Side-chain swaps in an antibody against a phage tail assembly chaperone

The target is a phage tail assembly chaperone protein from an uncultured Caudovirales phage, possibly a single domain of it.

Target sequence, whose residues carry no prefix: MITWKITQCDRLTADGFITTAHWTATAVDENYVASIYSTCSFAEGVLSIPYDEVTEQDVLNWCWASGVDKDTTESALAAQIELQKNPVQATGVPWSN

Starting antibody Fv, with heavy (H:) and light (L:) chains each numbered sequentially: VH: EVQLVESGGGLVQPGGSLRLSCAASEFTFSNYYMSWVRQAPGKGLEWVSVIDYDGTTYYADSVKGRFTISRDNSKNTLYLQMNSLRAEDTGVYYCAREYSNGLDYWGQGTLVTVSS VL: DIQMTQSPSSLSASVGDRVTITCQASQDVLKYLNWYQQKPGKAPKLLIFDANKLQTGVPSRFSASGSGTDFTFTISSLQPEDIATYYCHQSFSVFETFGQGTRLEIK

The structures and binding effects described here may be plausible, but all are computed predictions and none has been measured.

The first design carries L:V94I in CDR-L3 and is expected to be a stronger binder than the starting antibody. Valine pairs its backbone with target strand residue S35 and rests against S35 and I36. Isoleucine, also branched and well suited to strands, keeps the hydrogen bond and the S35 contact but loses I36, so the contacts do not explain the gain. This design becomes the reference, the best so far, on which new swaps are made and judged.

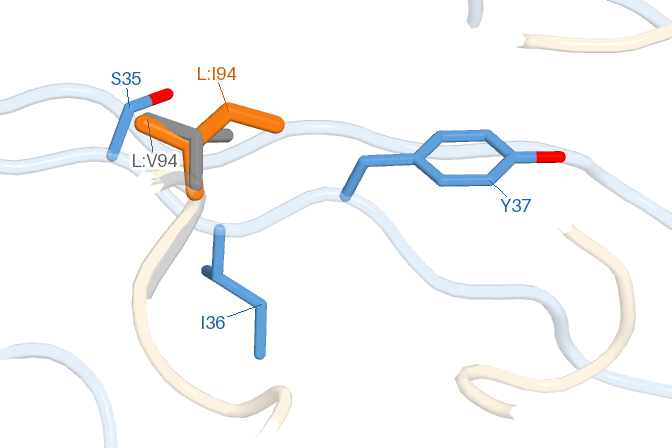
L:V94I beside target S35, I36 and Y37, with the old side chain gray, the new one orange and target residues blue. Here and below, any dashes link polar atoms that lie close in one sampled model; the discussion ignores those that don't recur across predictions.

With L:D28I + L:F92L, a much weaker binder is expected. In CDR-L1, L:D28 only grazes A76, and isoleucine finds no lasting partner. In CDR-L3, L:F92 bridges strand residue I36 and helix residues A76, L77 and Q80, whereas leucine reaches only I36 and A76. The shorter reach is a likely cause, though this design cannot separate the two swaps.

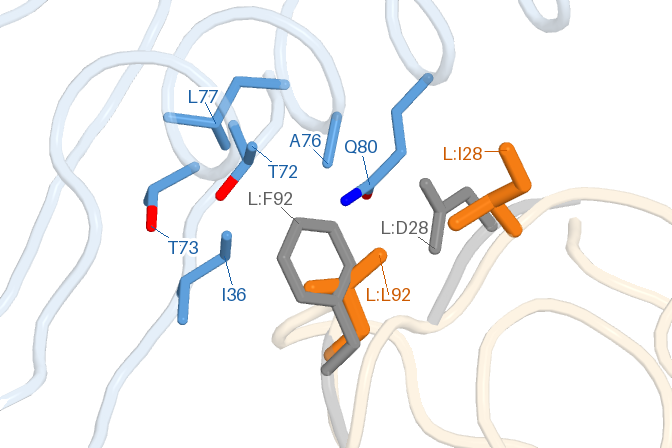
L:F92L and L:D28I with target I36, A76, L77 and Q80.

H:Y53R, in CDR-H2, is expected to make a far weaker binder than the reference. The tyrosine lies against T7 and Q8 and hydrogen-bonds to H22 and Y37, all on target strands. Arginine merely brushes T7 and Q8. In these surroundings, the flexible side chain apparently fails to replace what the rigid ring and its hydroxyl supply.

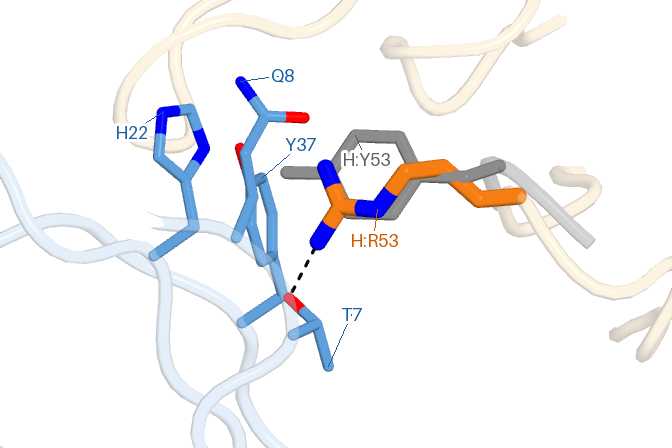
H:Y53R near target T7, Q8, H22 and Y37.

L:F92L on its own is also expected to be a much weaker binder. Leucine again gives up L77 and Q80, and L:Q27 again loses its contact with L83. This swap is therefore enough to cause a large loss. Hydrophobicity alone seems insufficient here, as the broad phenyl ring spans a gap between strand and helix that leucine only partly fills.

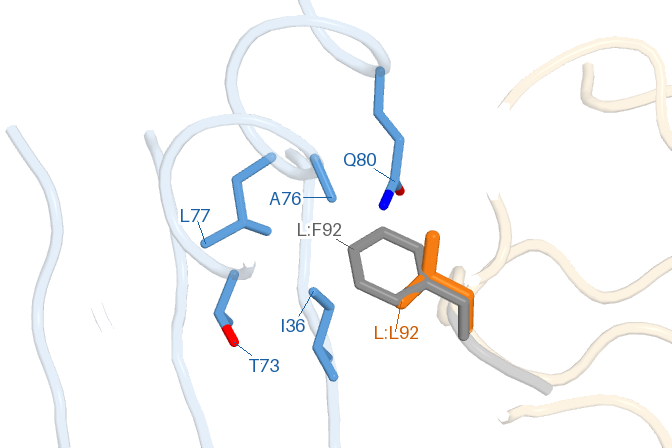
L:F92L among target I36, T73, A76, L77 and Q80.

The expectation for H:S100F + L:L30T is a far weaker binder. In the reference, H:S100 of CDR-H3 hydrogen-bonds to T39, and L:L30 of CDR-L1 leans on helix residue T72. The variant has no reliably modelled binding position, so its contacts cannot be read. Replacing a small hydroxyl with a bulky ring could be responsible, as could shortening the leucine.

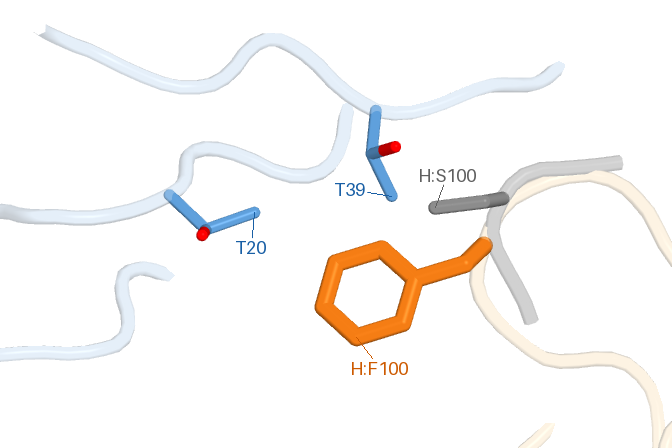
H:S100F near target T20 and T39.

Combining H:Y53R + L:Y32V gives what is expected to be a much weaker binder. The design removes both the hydrogen-bonding CDR-H2 tyrosine and a CDR-L1 tyrosine that covers I36, and its placement on the target is uncertain. Since H:Y53R is already costly in this reference, the effect of the smaller valine remains unknown.

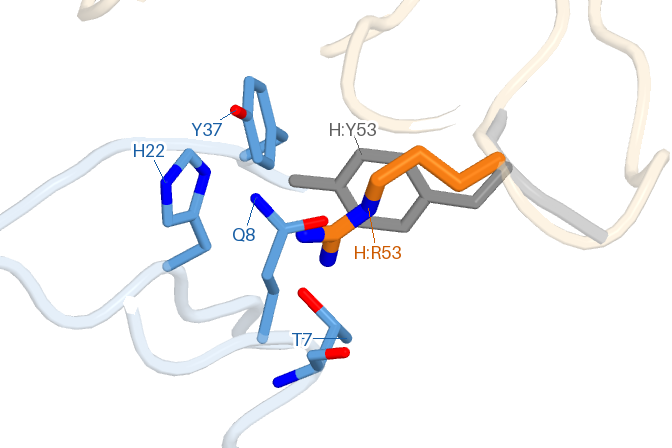
H:Y53R laid onto the earlier design's pose, with target T7, Q8, H22 and Y37.

The design with H:Y53R + H:E98K is expected to be a stronger binder. In CDR-H3, H:E98 has no persistent target contact, but lysine lies against Y37, whose ring suits its long aliphatic stem. Arginine lacks the tyrosine's bonds to H22 and Y37, yet now hydrogen-bonds to T7 and Q8. H:S100 also gains bonds to S38 and the T39 backbone.

Comparison with H:Y53R alone shows that H:E98K turns the outcome around, although lysine is untested without arginine. Trading a negative charge for a positive one may suit this acidic target, or may free the arginine to face it. Both swaps enter the reference.

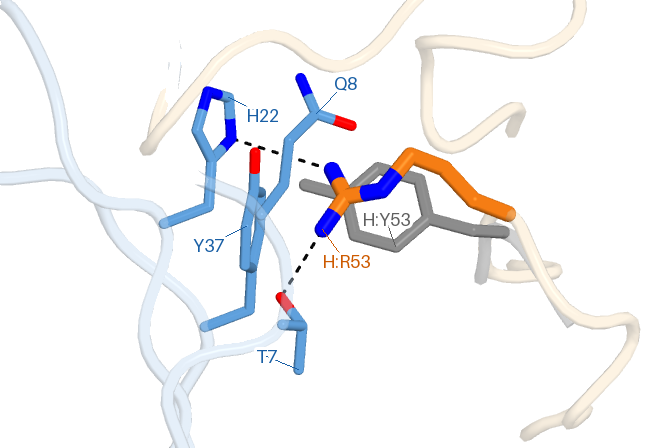
H:Y53R with target T7, Q8, H22 and Y37.

A much weaker binder is expected from L:L30R + L:S91D. L:L30 sits against helix residues T72 and T73, while L:S91 of CDR-L3 just skims I36. No dependable complex emerges for the variant. Both swaps put charges beside uncharged surfaces, where shedding water may be costly, but neither can be singled out.

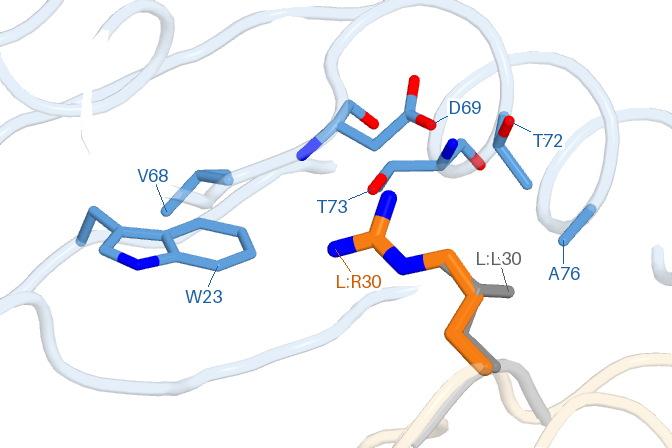
L:L30R laid onto the earlier design's pose, with target W23, D69, T72, T73 and A76.

H:N101D, in CDR-H3, is expected to be about as strong a binder as the reference. Asparagine and aspartate are similar in size, and each hydrogen-bonds to S38. The preserved bond probably matters more than the added charge. The swap is not kept.

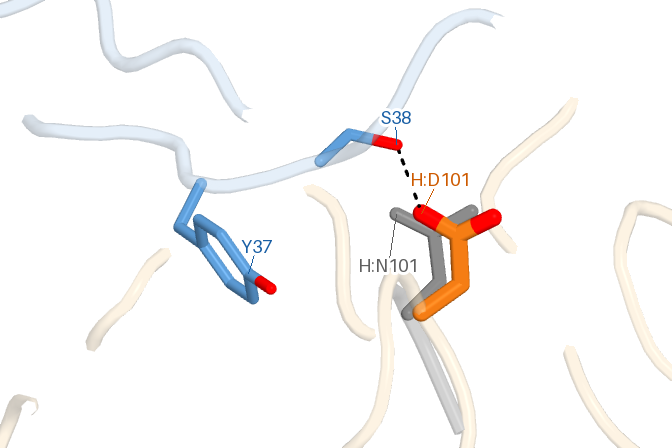
H:N101D beside target Y37 and S38.

Introducing H:Y33W in CDR-H1 is expected to yield a far weaker binder. Tyrosine rests against Y37, and tryptophan keeps that contact while adding T24. However, H:R53 loses its hydrogen bond to T7. The larger ring may disturb the neighbouring loop, a reminder that touching more of the target need not mean fitting it better.

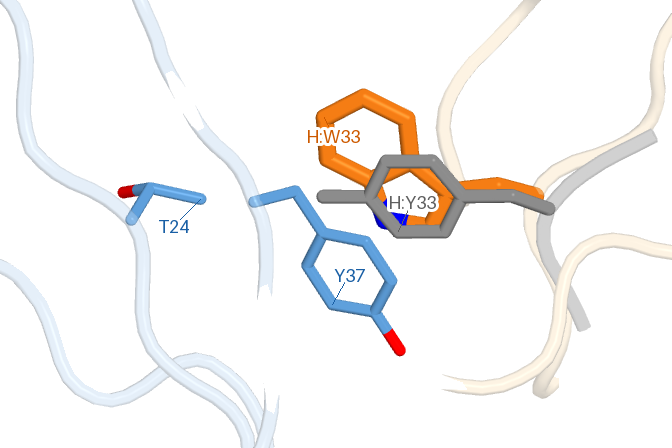
H:Y33W with target T24 and Y37.

L:L30F + L:I94N is expected to be a much weaker binder. Phenylalanine shifts the helix contact from T72 and T73 to T72 and A76. Asparagine still hydrogen-bonds to the S35 backbone, but isoleucine's backbone pairing and snug side-chain contact are gone. L:F92 also loses L77, and L:Q27 loses L83. Either swap could be loosening the light chain's fit across strand and helix.

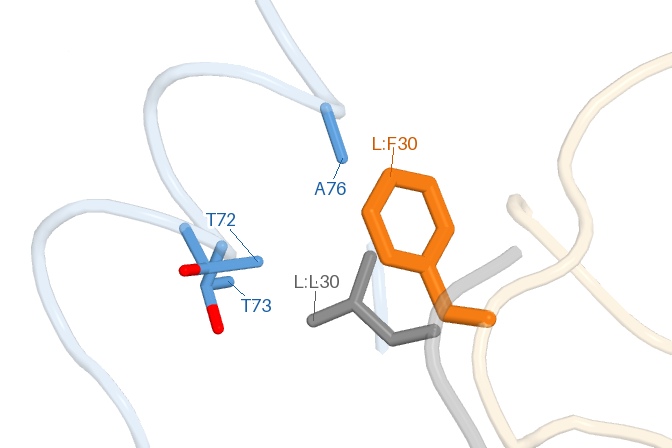
L:L30F beside target T72, T73 and A76.

For L:Q27M + L:F92Y, the expected result is a far weaker binder. In the reference, L:Q27 of CDR-L1 touches L83, and L:F92 nestles among I36, A76, L77 and Q80. The variant cannot be placed with confidence. Tyrosine's hydroxyl may be hard to accommodate in that largely nonpolar site, though the methionine could also contribute.

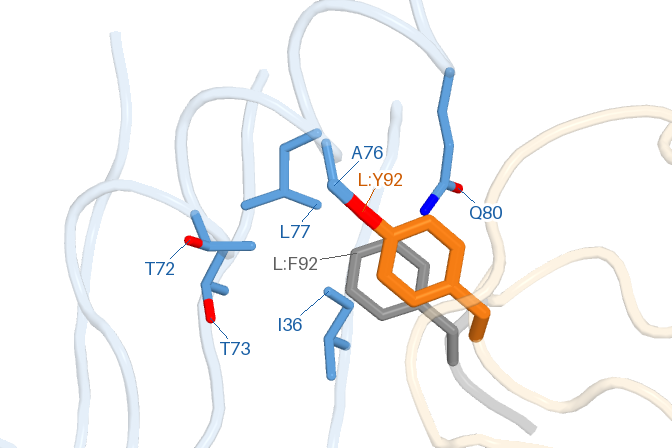
L:F92Y among target I36, A76, L77 and Q80.

Pairing H:S100F + L:Q27T is expected to produce a much weaker binder. The serine now hydrogen-bonds to S38 and to both the side chain and backbone of T39, which a phenyl group cannot do. Threonine shortens the side chain that reaches L83. Again the binding position is unresolved. Both designs containing H:S100F fare poorly, which casts suspicion on it without isolating it.

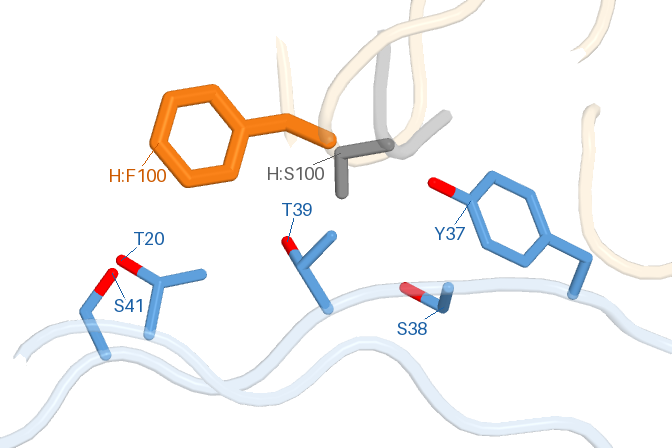
H:S100F near target Y37, S38 and T39.

With H:G102P + L:E96M, the design is expected to be a stronger binder. Neither position, in CDR-H3 and CDR-L3 respectively, holds a steady target contact before or after. The gains appear nearby: H:Y99 meets H22, the H:S100 backbone hydrogen-bonds to Y37, and L:F92 adds T73. Proline may stiffen its loop, and methionine removes a negative charge that may be unfavorable there. These are inferences, and the credit stays with the pair, which joins the reference.

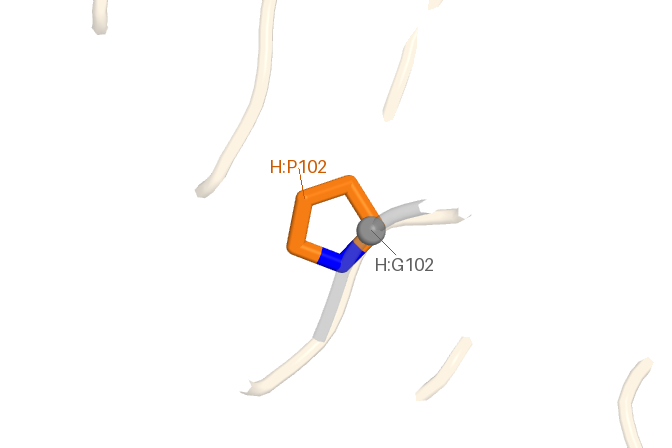
H:G102P, with no target residue close enough to be drawn.

H:Y33R + L:S93N is expected to be a far weaker binder. H:Y33 lies against Y37, whereas L:S93 of CDR-L3 only lightly meets S35 and Q80. The variant has no trustworthy modelled position. Loss of the aromatic contact is a reasonable explanation, but crowding by the asparagine cannot be excluded.

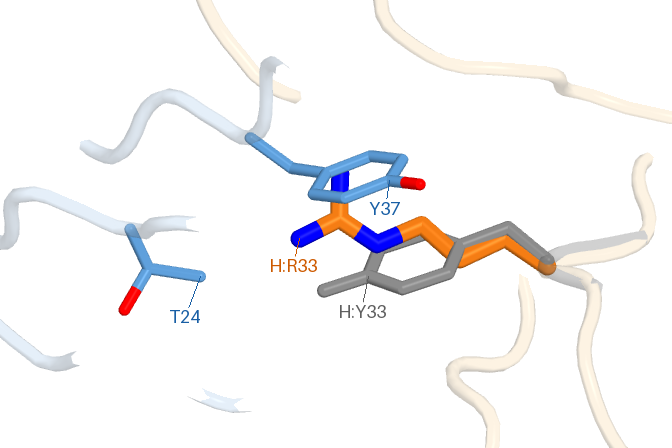
H:Y33R laid onto the earlier design's pose, with target T24 and Y37.

Making H:N31Y in CDR-H1 is expected to leave a binder of much the same strength. Both side chains do little more than brush Q8, suggesting a peripheral position with room for a ring but little to gain from one. The reference stays as it is.

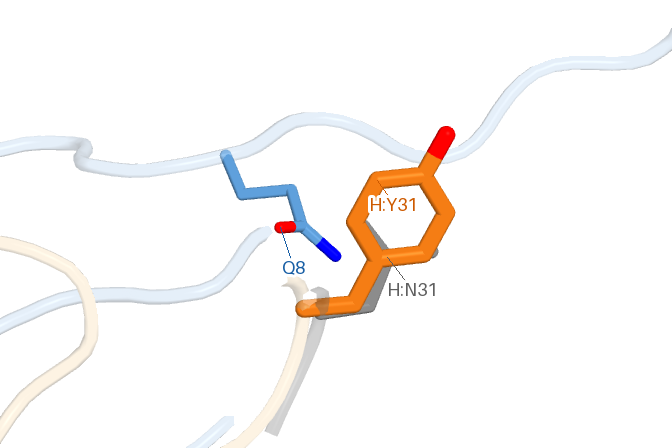
H:N31Y near target Q8.

The best design overall carries H:Y53R + H:E98K + H:G102P + L:V94I + L:E96M. It is expected to be a much stronger binder than the starting antibody, and its interface is modelled with confidence.

Its sequence is: VH: EVQLVESGGGLVQPGGSLRLSCAASEFTFSNYYMSWVRQAPGKGLEWVSVIDRDGTTYYADSVKGRFTISRDNSKNTLYLQMNSLRAEDTGVYYCARKYSNPLDYWGQGTLVTVSS VL: DIQMTQSPSSLSASVGDRVTITCQASQDVLKYLNWYQQKPGKAPKLLIFDANKLQTGVPSRFSASGSGTDFTFTISSLQPEDIATYYCHQSFSIFMTFGQGTRLEIK

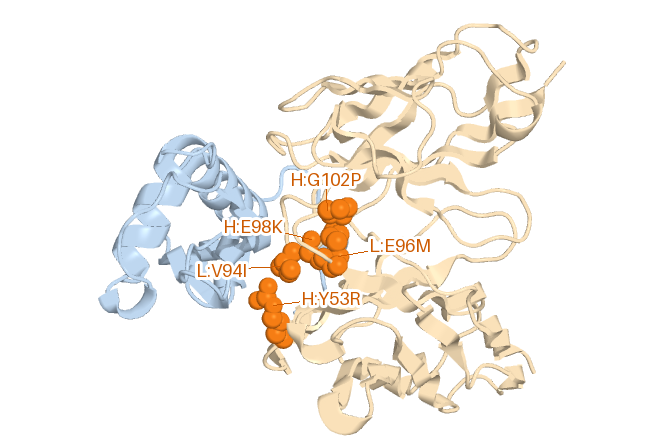
The whole final complex, with the target pale blue, the binder pale orange and side chains that differ from the start shown as orange spheres.

The predictions favor a binder that follows the target strand from S35 to T39 while covering the adjacent helix. On the light chain, this means phenylalanine at L:92 to span I36, T73, A76, L77 and Q80, and isoleucine at L:94, with its backbone paired to S35. L:L30 against T72 and L:Y32 against I36 are best retained, although neither is tested alone.

On the heavy chain, they favor tyrosine at H:33 and lysine at H:98 against Y37, together with arginine at H:53, which in the best design hydrogen-bonds to T7, H22 and Y37. Small polar side chains suit S38 and T39, with serine at H:100 and asparagine or aspartate at H:101. Just outside the contact surface, H:P102 and L:M96 are favored as a pair.

The predictions argue against leucine at L:92, tryptophan at H:33, and arginine at H:53 while H:98 remains glutamate. With less certainty, because the evidence comes from paired swaps, they also discourage a bulky ring at H:100, a hydroxyl on the L:92 ring, a polar side chain at L:94, and new charges at L:30, L:91 or H:33.